# A minibinder at the strand edge of bacterial TsaE

A histidine marks the binding site on TsaE, a bacterial tRNA threonylcarbamoyladenosine biosynthesis protein. It sits in a loop just past a short strand, which pairs with the second strand of an 82-residue minibinder.

Target sequence: MKTLAKATIHSLTELDDFTKSLVSVVKPGSICLFYAEMGAGKTTFVKSFMSHLGIDSITSPTYTLINEYHSNPPVYHMDLYRLESEAAIDSLDLEYYFSQSQYLFFIEWAEKLIDINFPYISISITQQDSSRIIDVSLR

Starting binder: MTEVERIVLRFVREQGVEVILEPGKSPVIPMRFPSPGGLPIDRNVSIPKDASPEAARASLARVKADPDFKRHVAAVKARRAQ

Backbone model:
């Protein structure tokens, strides 16, 4: 595994600067898996990243499961929080989605995935008082 | 109404499906279809509000060709036939 970027973020401005630096690093076909507690800022991170792609209408995918944005590159934003069994996750057929190598993938609640057998970018967000420690690593 | 909104509206009318239009936001085409495991999948496709007309049409061509969208269209048509 290899650290791509790590920072302590104290403001939305610092988050925007951090995600801007990631746009050239997170290339089409990248599968980004979030590892963070509820309320730690996963969707806010995605909003910040997507703003650099010209998209400002990001909503949480918790209810819809999958939000697809035809930006450049196009993006799938998924939230596995409400999937409560391995059968429910298997029925999603993530391999079909990941085969679309022109897309970026942001997957919230990736802890629900077991037996991960594909390369991915982990995005760890740790809440520390009013700041966030964000670690972006190849796995 | 923006040019992208007009293009998307024409597309969904031709396909017989819904669109979500909100002022100042990208148009969204909601889809719902069954999965092999029986869990229905909700998938929203957002077309960038600032896309060129050519890019918007290219995006909609990809939506039209998508097997999940075809299943969604078929499901909507089956409900209307009841």
């Amino acid at each position: 595994m290899k650290t791509l970027a790590k920072a302590t973020i104290h403001s939305l401005t610092e988050l925007d600067d951090f995600t801007k630096s990631l746009v050239s690093v997170v290339k089409p076909g990248s599968i980004c898996l979030f590892y963070a507690e509820m309320g730690a800022g996963k969707t806010t991170f995605v909003k910040s990243f997507m703003s650099h792609l010209g998209i400002d209408s990001i909503t949480s995918p918790t209810y819809t499961l999958i939000n697809e944005y035809h930006s450049n590159p196009p993006v799938y934003h998924m939230d596995l929080y409400r999937l409560e069994s391995e059968a429910a996750i298997d029925s999603l057929d993530l391999e079909y989605y990941f085969s679309q190598s022109q897309y970026l993938f942001f997957i919230e609640w990736a802890e629900k995935l077991i037996d991960i057998n594909f390369p991915y970018i982990s995005i760890s967000i740790t809440q520390q008082d009013s700041s966030r420690i964000i670690d972006v690593s190849l796995r | 109404m923006t040019e992208v909104e007009r293009i998307v509206l024409r597309f969904v009318r031709e396909q017989g499906v819904e669109v979500i239009l909100e002022p100042g936001k990208s148009p969204v085409i909601p889809m719902r279809f069954p999965s092999p495991g029986g869990l229905p999948i909700d998938r929203n496709v957002s077309i960038p509000k600032d896309a060129s007309p050519e890019a918007a049409r290219a995006s909609l061509a990809r939506v039209k060709a998508d097997p999940d969208f075809k299943r969604h269209v078929a499901a909507v048509k089956a409900r209307r036939a009841q």

All structures and binding outcomes here are computed predictions, not measurements. Each design makes one substitution in the working design, meaning the best binder so far, and is compared with it.

## Binder loops and the paired strand

Swapping in D66L is predicted to leave a far weaker binder. D66 lies in a binder loop and only grazes target Y96, yet with leucine the complex cannot be modelled reliably. The loop may need a polar residue here, but so faint a contact does not explain the size of the loss.

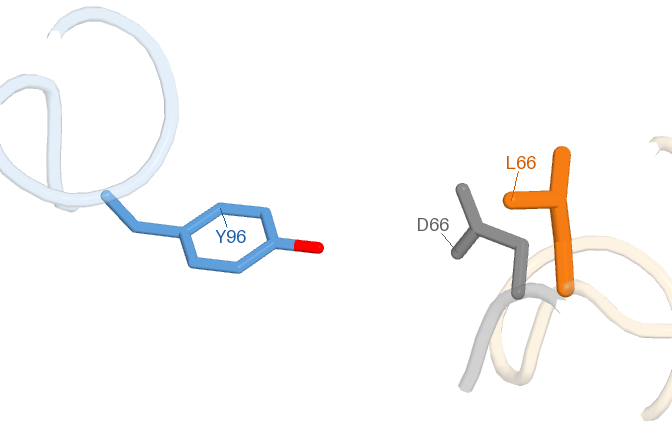
D66L beside target Y96, with the old side chain gray, the new one orange and the target residue blue. These views use one predicted model apiece and draw its polar contacts as dashes; the text counts only contacts that most of the models share.

If S46E is tested, it is expected to fall behind the working design. On binder strand 2, S46 forms backbone hydrogen bonds with target E68 and H70 and rests against Y69. Glutamate yields no dependable placement, perhaps because it brings a longer, negative side chain near target E68.

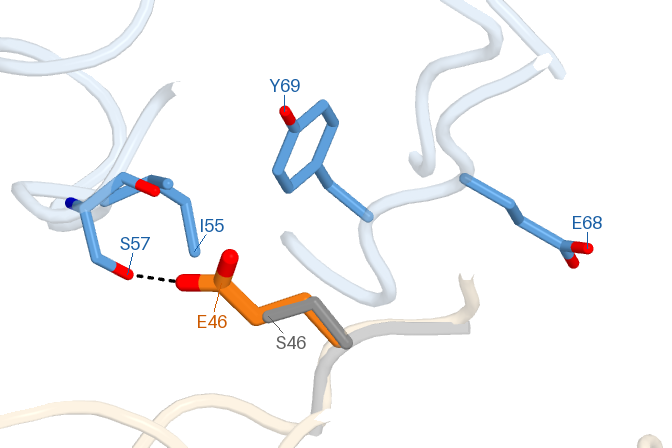
S46E with target I55, S57, E68 and Y69.

For G24S, the computed effect is inconsequential. Neither residue at this loop position keeps in contact with the target. Elsewhere, binder R62 gains packing against target H70, while binder N44 loses it against target T64.

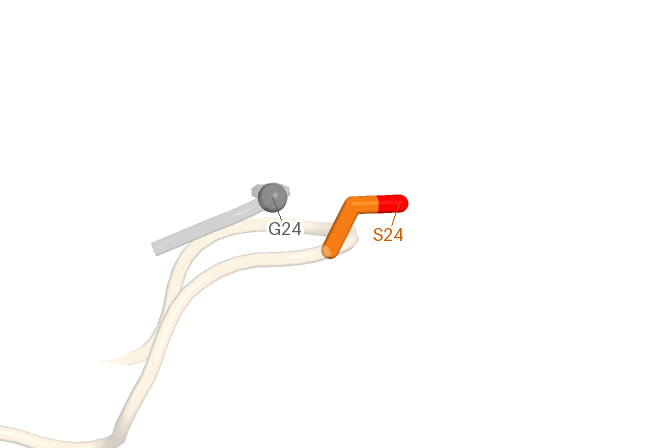
G24S, with no target residue near enough to be drawn.

The D42T form is predicted to grip the target about as tightly as the working design. Aspartate and threonine both lie against target T64 from strand 2, suggesting that this contact needs no charge. Binder L39 also meets target L83, without evident benefit.

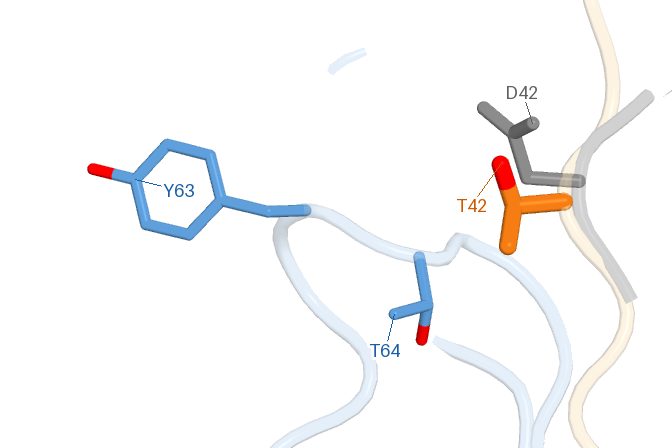
D42T next to target Y63 and T64.

## The flanks and centre of the strand pair

Computationally, the binder carrying R62V binds comparably to the working design. R62, on binder helix 2, hydrogen-bonds to target Y103, whereas the short valine only brushes target H70. That bond appears dispensable in this design, as does the packing of binder N44 against target T64, which also disappears.

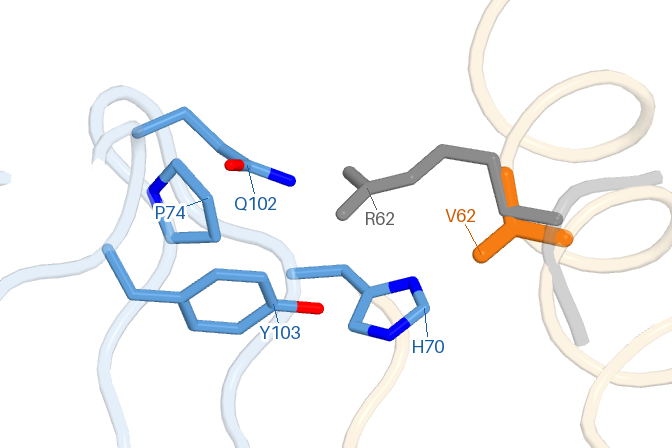
R62V with target H70, P74, Q102 and Y103.

Swapping in F33V should leave predicted binding about the same. F33, on binder strand 1, makes marginal contact with target Y97, and the smaller valine has no lasting partner. Elsewhere, binder R62 settles against target H70, and binder D66 approaches the similarly charged target E68.

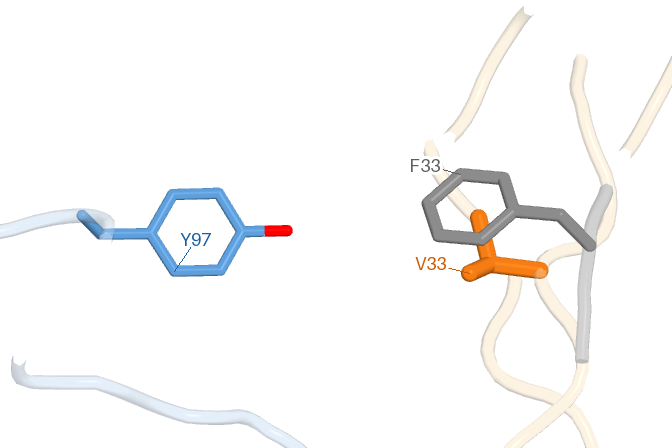
F33V near target Y97.

K49Q is expected to come out level with the working design. The lysine reaches from a binder loop to form a salt bridge with target D56, which glutamine scarcely contacts. The bridge seems to add little, as is common when water competes for an ion pair.

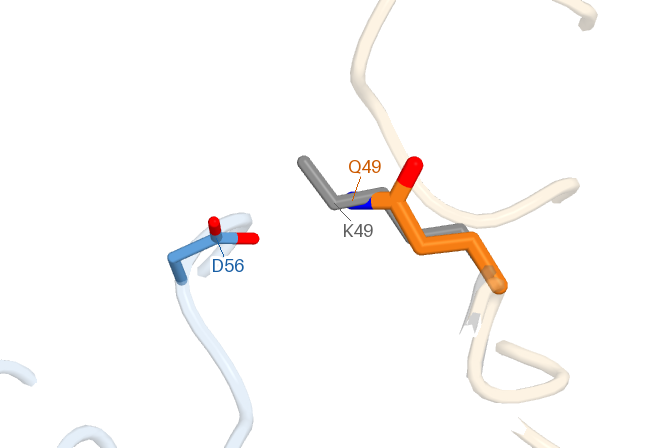
K49Q opposite target D56.

For R43N, the predicted effect is strongly detrimental. From strand 2, R43 lies against target I66, forms a salt bridge with E68 and hydrogen-bonds to Y76. With asparagine, no reliable complex emerges. A short, neutral amide probably cannot replace arginine's combination of reach and positive charge.

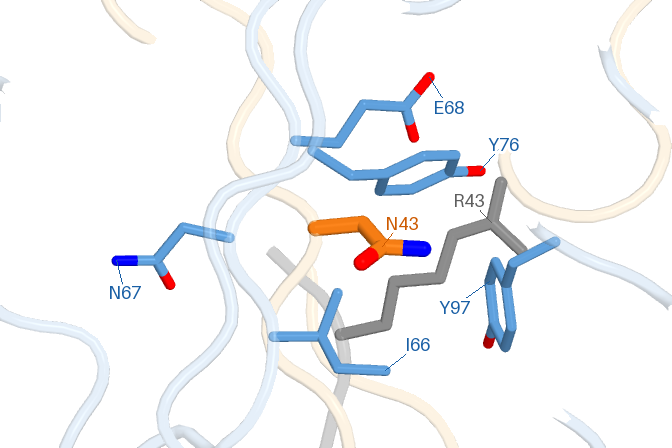
R43N among target I66, N67, E68, Y76 and Y97.

## Helix 2 and the loops around strand 1

The A55W form is predicted to grip the target more tightly. Alanine at this helix 2 position has no persistent contact, but tryptophan hydrogen-bonds to the backbone of target H70 and rests against N72. The indole offers both a donor NH and a broad surface, which plausibly extend the interface along the target loop. A55W is carried forward into the working design.

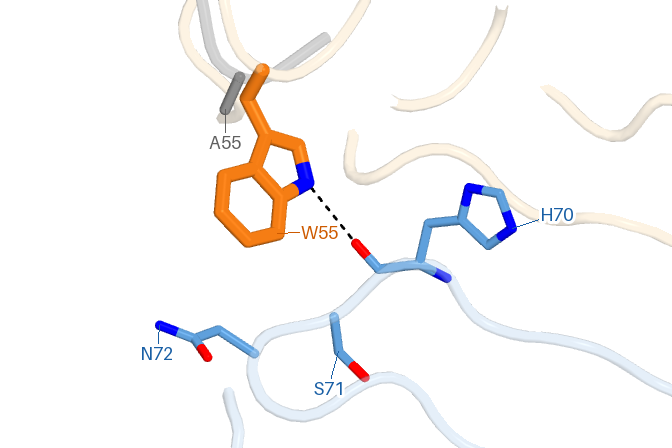
A55W alongside target H70, S71 and N72.

Computationally, the binder carrying R62M binds far less favorably than this new working design. With W55 present, binder R62 hydrogen-bonds to target H70. Methionine has no side-chain donor and merely skims target Q102 and Y103. A backbone bond between binder D42 and target I66 also goes, so the damage may extend to the strand pairing.

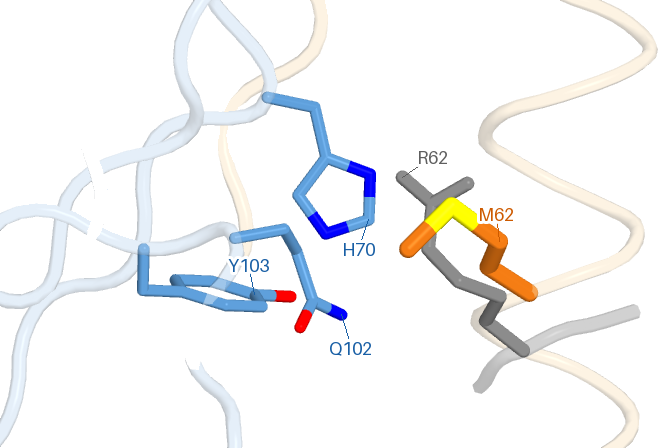
R62M with target H70, Q102 and Y103.

Swapping in R62H is predicted to weaken binding. Histidine trades the hydrogen bond with target H70 for bonds to Q100 and Y103, and binder I41 loses its packing against target L92. Since valine is tolerated before A55W, the sensitivity of position 62 may depend on the surrounding design or on the particular replacement.

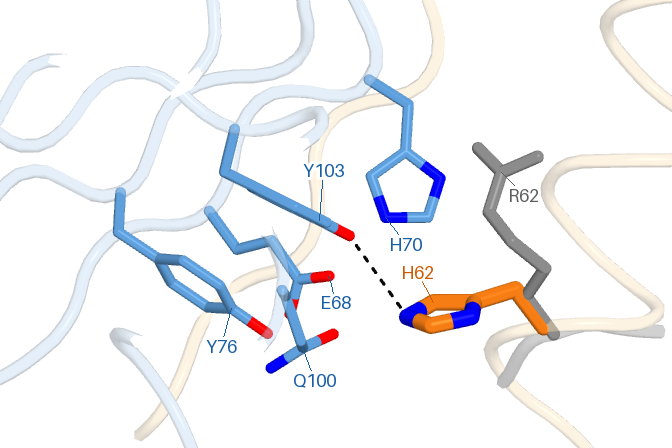
R62H with target E68, H70, Y76, Q100 and Y103.

If P36Y is tested, it is expected to match the working design. Proline and tyrosine alike make only glancing contact with target S91 from this binder loop, so the aromatic ring finds no new partner. Binder I41 again parts from target L92, suggesting that this loss alone does not account for the R62H result.

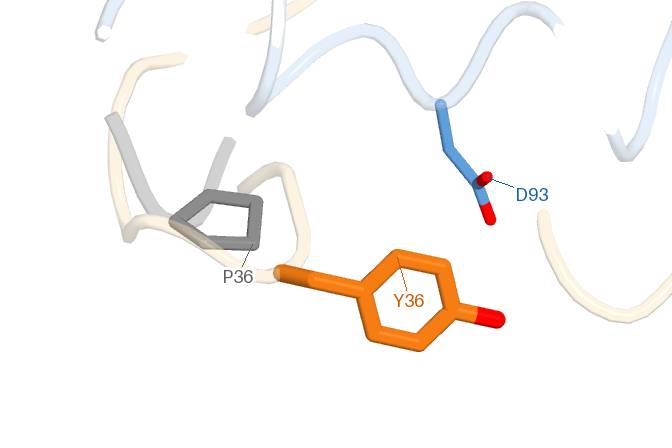
P36Y near target D93, with the old binder laid onto the new pose.

For S59Q, the computed effect is severely detrimental. S59, on binder helix 2, both hydrogen-bonds to target H70 and fits against it. Glutamine leaves the binder without a trustworthy placement. Although it can also form hydrogen bonds, it is probably too long for the space that serine occupies.

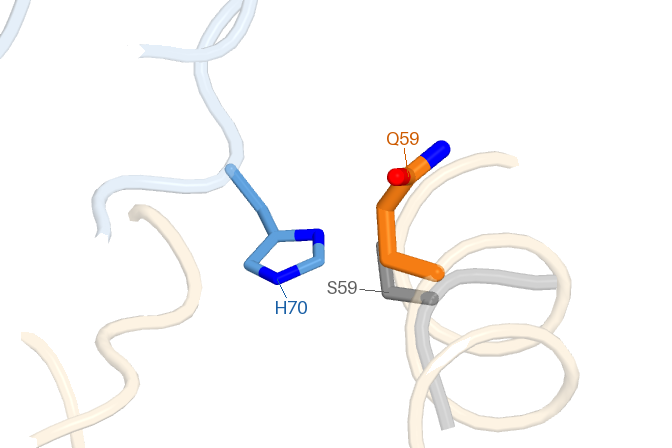
S59Q facing target H70.

The S26D form is predicted to hold the target more tightly. Serine in this binder loop hardly reaches target S57, whereas aspartate sits against it and adds a hydrogen bond from its own backbone. Binder R62 loses its bond to target H70. The gain may reflect a better seated loop more than any charge attraction, and S26D joins A55W in the working design.

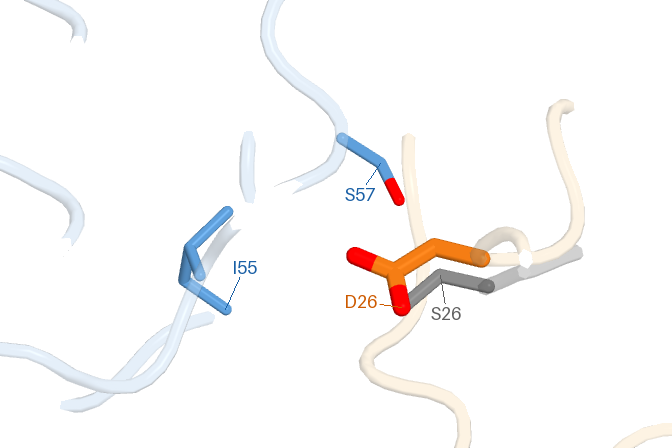
S26D beside target I55 and S57.

## Around target I66, E68 and Y69

Computationally, the binder carrying R43F binds much less favorably than the working design. Phenylalanine keeps arginine's packing against target I66 and Y97 and also lies against E68 and Y76, but the salt bridge to E68 and the hydrogen bond to Y76 vanish. Covering a carboxylate without supplying a countercharge is likely to be costly.

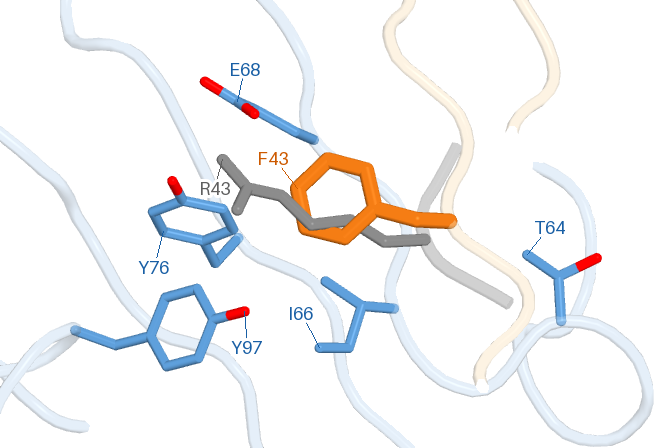
R43F among target T64, I66, E68, Y76 and Y97.

Swapping in R43K is predicted to give a far stronger binder. Lysine retains the contact with target I66 and the salt bridge to E68, now also packing against E68, while giving up Y76 and Y97. Binder R62 and P67 gain packing against target H70 and Y96, respectively, although binder D66 nears the negative charge of target E68. Taken with R43N and R43F, this suggests that positive charge is the key requirement and that lysine's smaller tip fits better. R43K is carried forward.

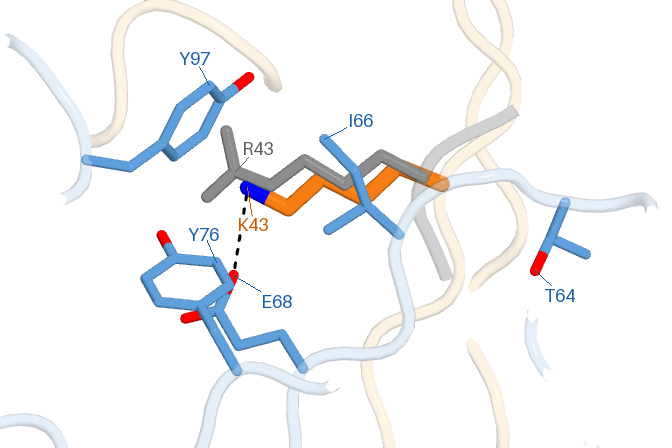
R43K among target T64, I66, E68, Y76 and Y97.

V63D is expected to finish level with the updated working design. On helix 2, valine only grazes target H70, while aspartate hydrogen-bonds to it and lies against it, close to the negative E68. Binder K43 gains a bond to target Y76, but target H70 loses its bond with binder S59 and its packing with binder R62. Gains and losses appear to cancel.

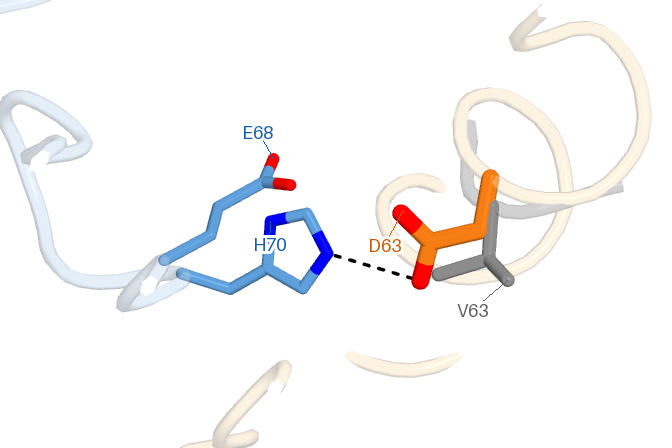
V63D with target E68 and H70.

For F33L, the predicted effect is detrimental. Phenylalanine brushes target Y97, and leucine brushes both I66 and Y97. Binder P36 gains packing with target S91, and binder D42 gains backbone bonds to target T64 and I66. However, binder K43 and I47 lose packing against target E68 and H70, and binder D66 loses a hydrogen bond to target Y96. Given the earlier tolerance of valine, this shift across the interface is a likelier cause than loss of the ring itself.

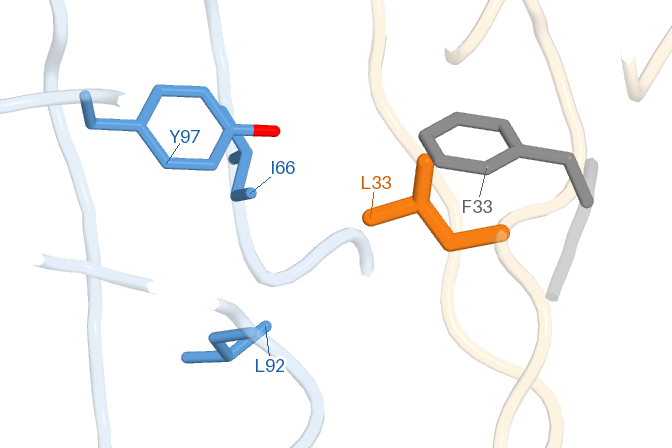
F33L near target I66, L92 and Y97.

The S46R form is predicted to grip the target far less tightly. Arginine preserves the backbone bonds to target E68 and H70 and the packing against Y69, and adds a hydrogen bond to T59. Yet binder D26 draws away from target D56 and S57, and binder P48 from target I55. Since glutamate is also unfavorable here, size seems a likelier problem than the sign of the charge.

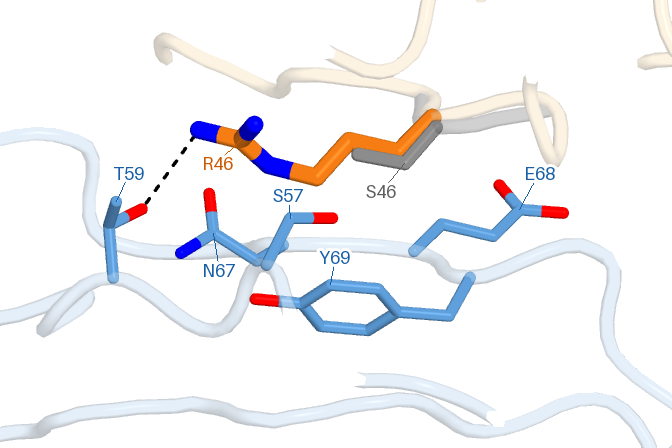
S46R with target S57, T59, N67, E68 and Y69.

## The interface as a whole

The best design is S26D+R43K+A55W. Its interface is modelled with confidence, and it is predicted to bind far better than the starting binder.

Final binder: MTEVERIVLRFVREQGVEVILEPGKDPVIPMRFPSPGGLPIDKNVSIPKDASPEWARASLARVKADPDFKRHVAAVKARRAQ

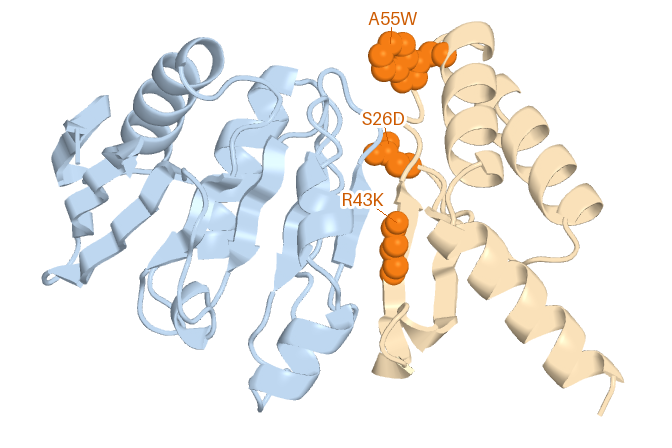
The final complex, with the target pale blue, the binder pale orange and the side chains of S26D+R43K+A55W as orange spheres.

The predictions favor a binder strand whose positions 44 and 46 pair with the backbone of target I66, E68 and H70, with nonpolar L39 and I41 of the binder covering target L65, L83 and L92. Binder position 43 does best with a flexible, positive side chain for target E68, lysine ahead of arginine. Around target H70, the preferred arrangement is a small hydrogen-bonding serine at binder position 59 and a tryptophan at 55. Aspartate is favored at binder position 26, against target S57, and worth keeping at 66, near target Y96.

The predictions disfavor neutral replacements at binder position 43, long side chains at 46 or 59, leucine at 33 or 66 and, with W55 present, methionine or histidine at 62. Positions 24, 36, 42, 49 and 63 each tolerate the one substitution tried, making them the likeliest places to vary the binder without a predicted cost.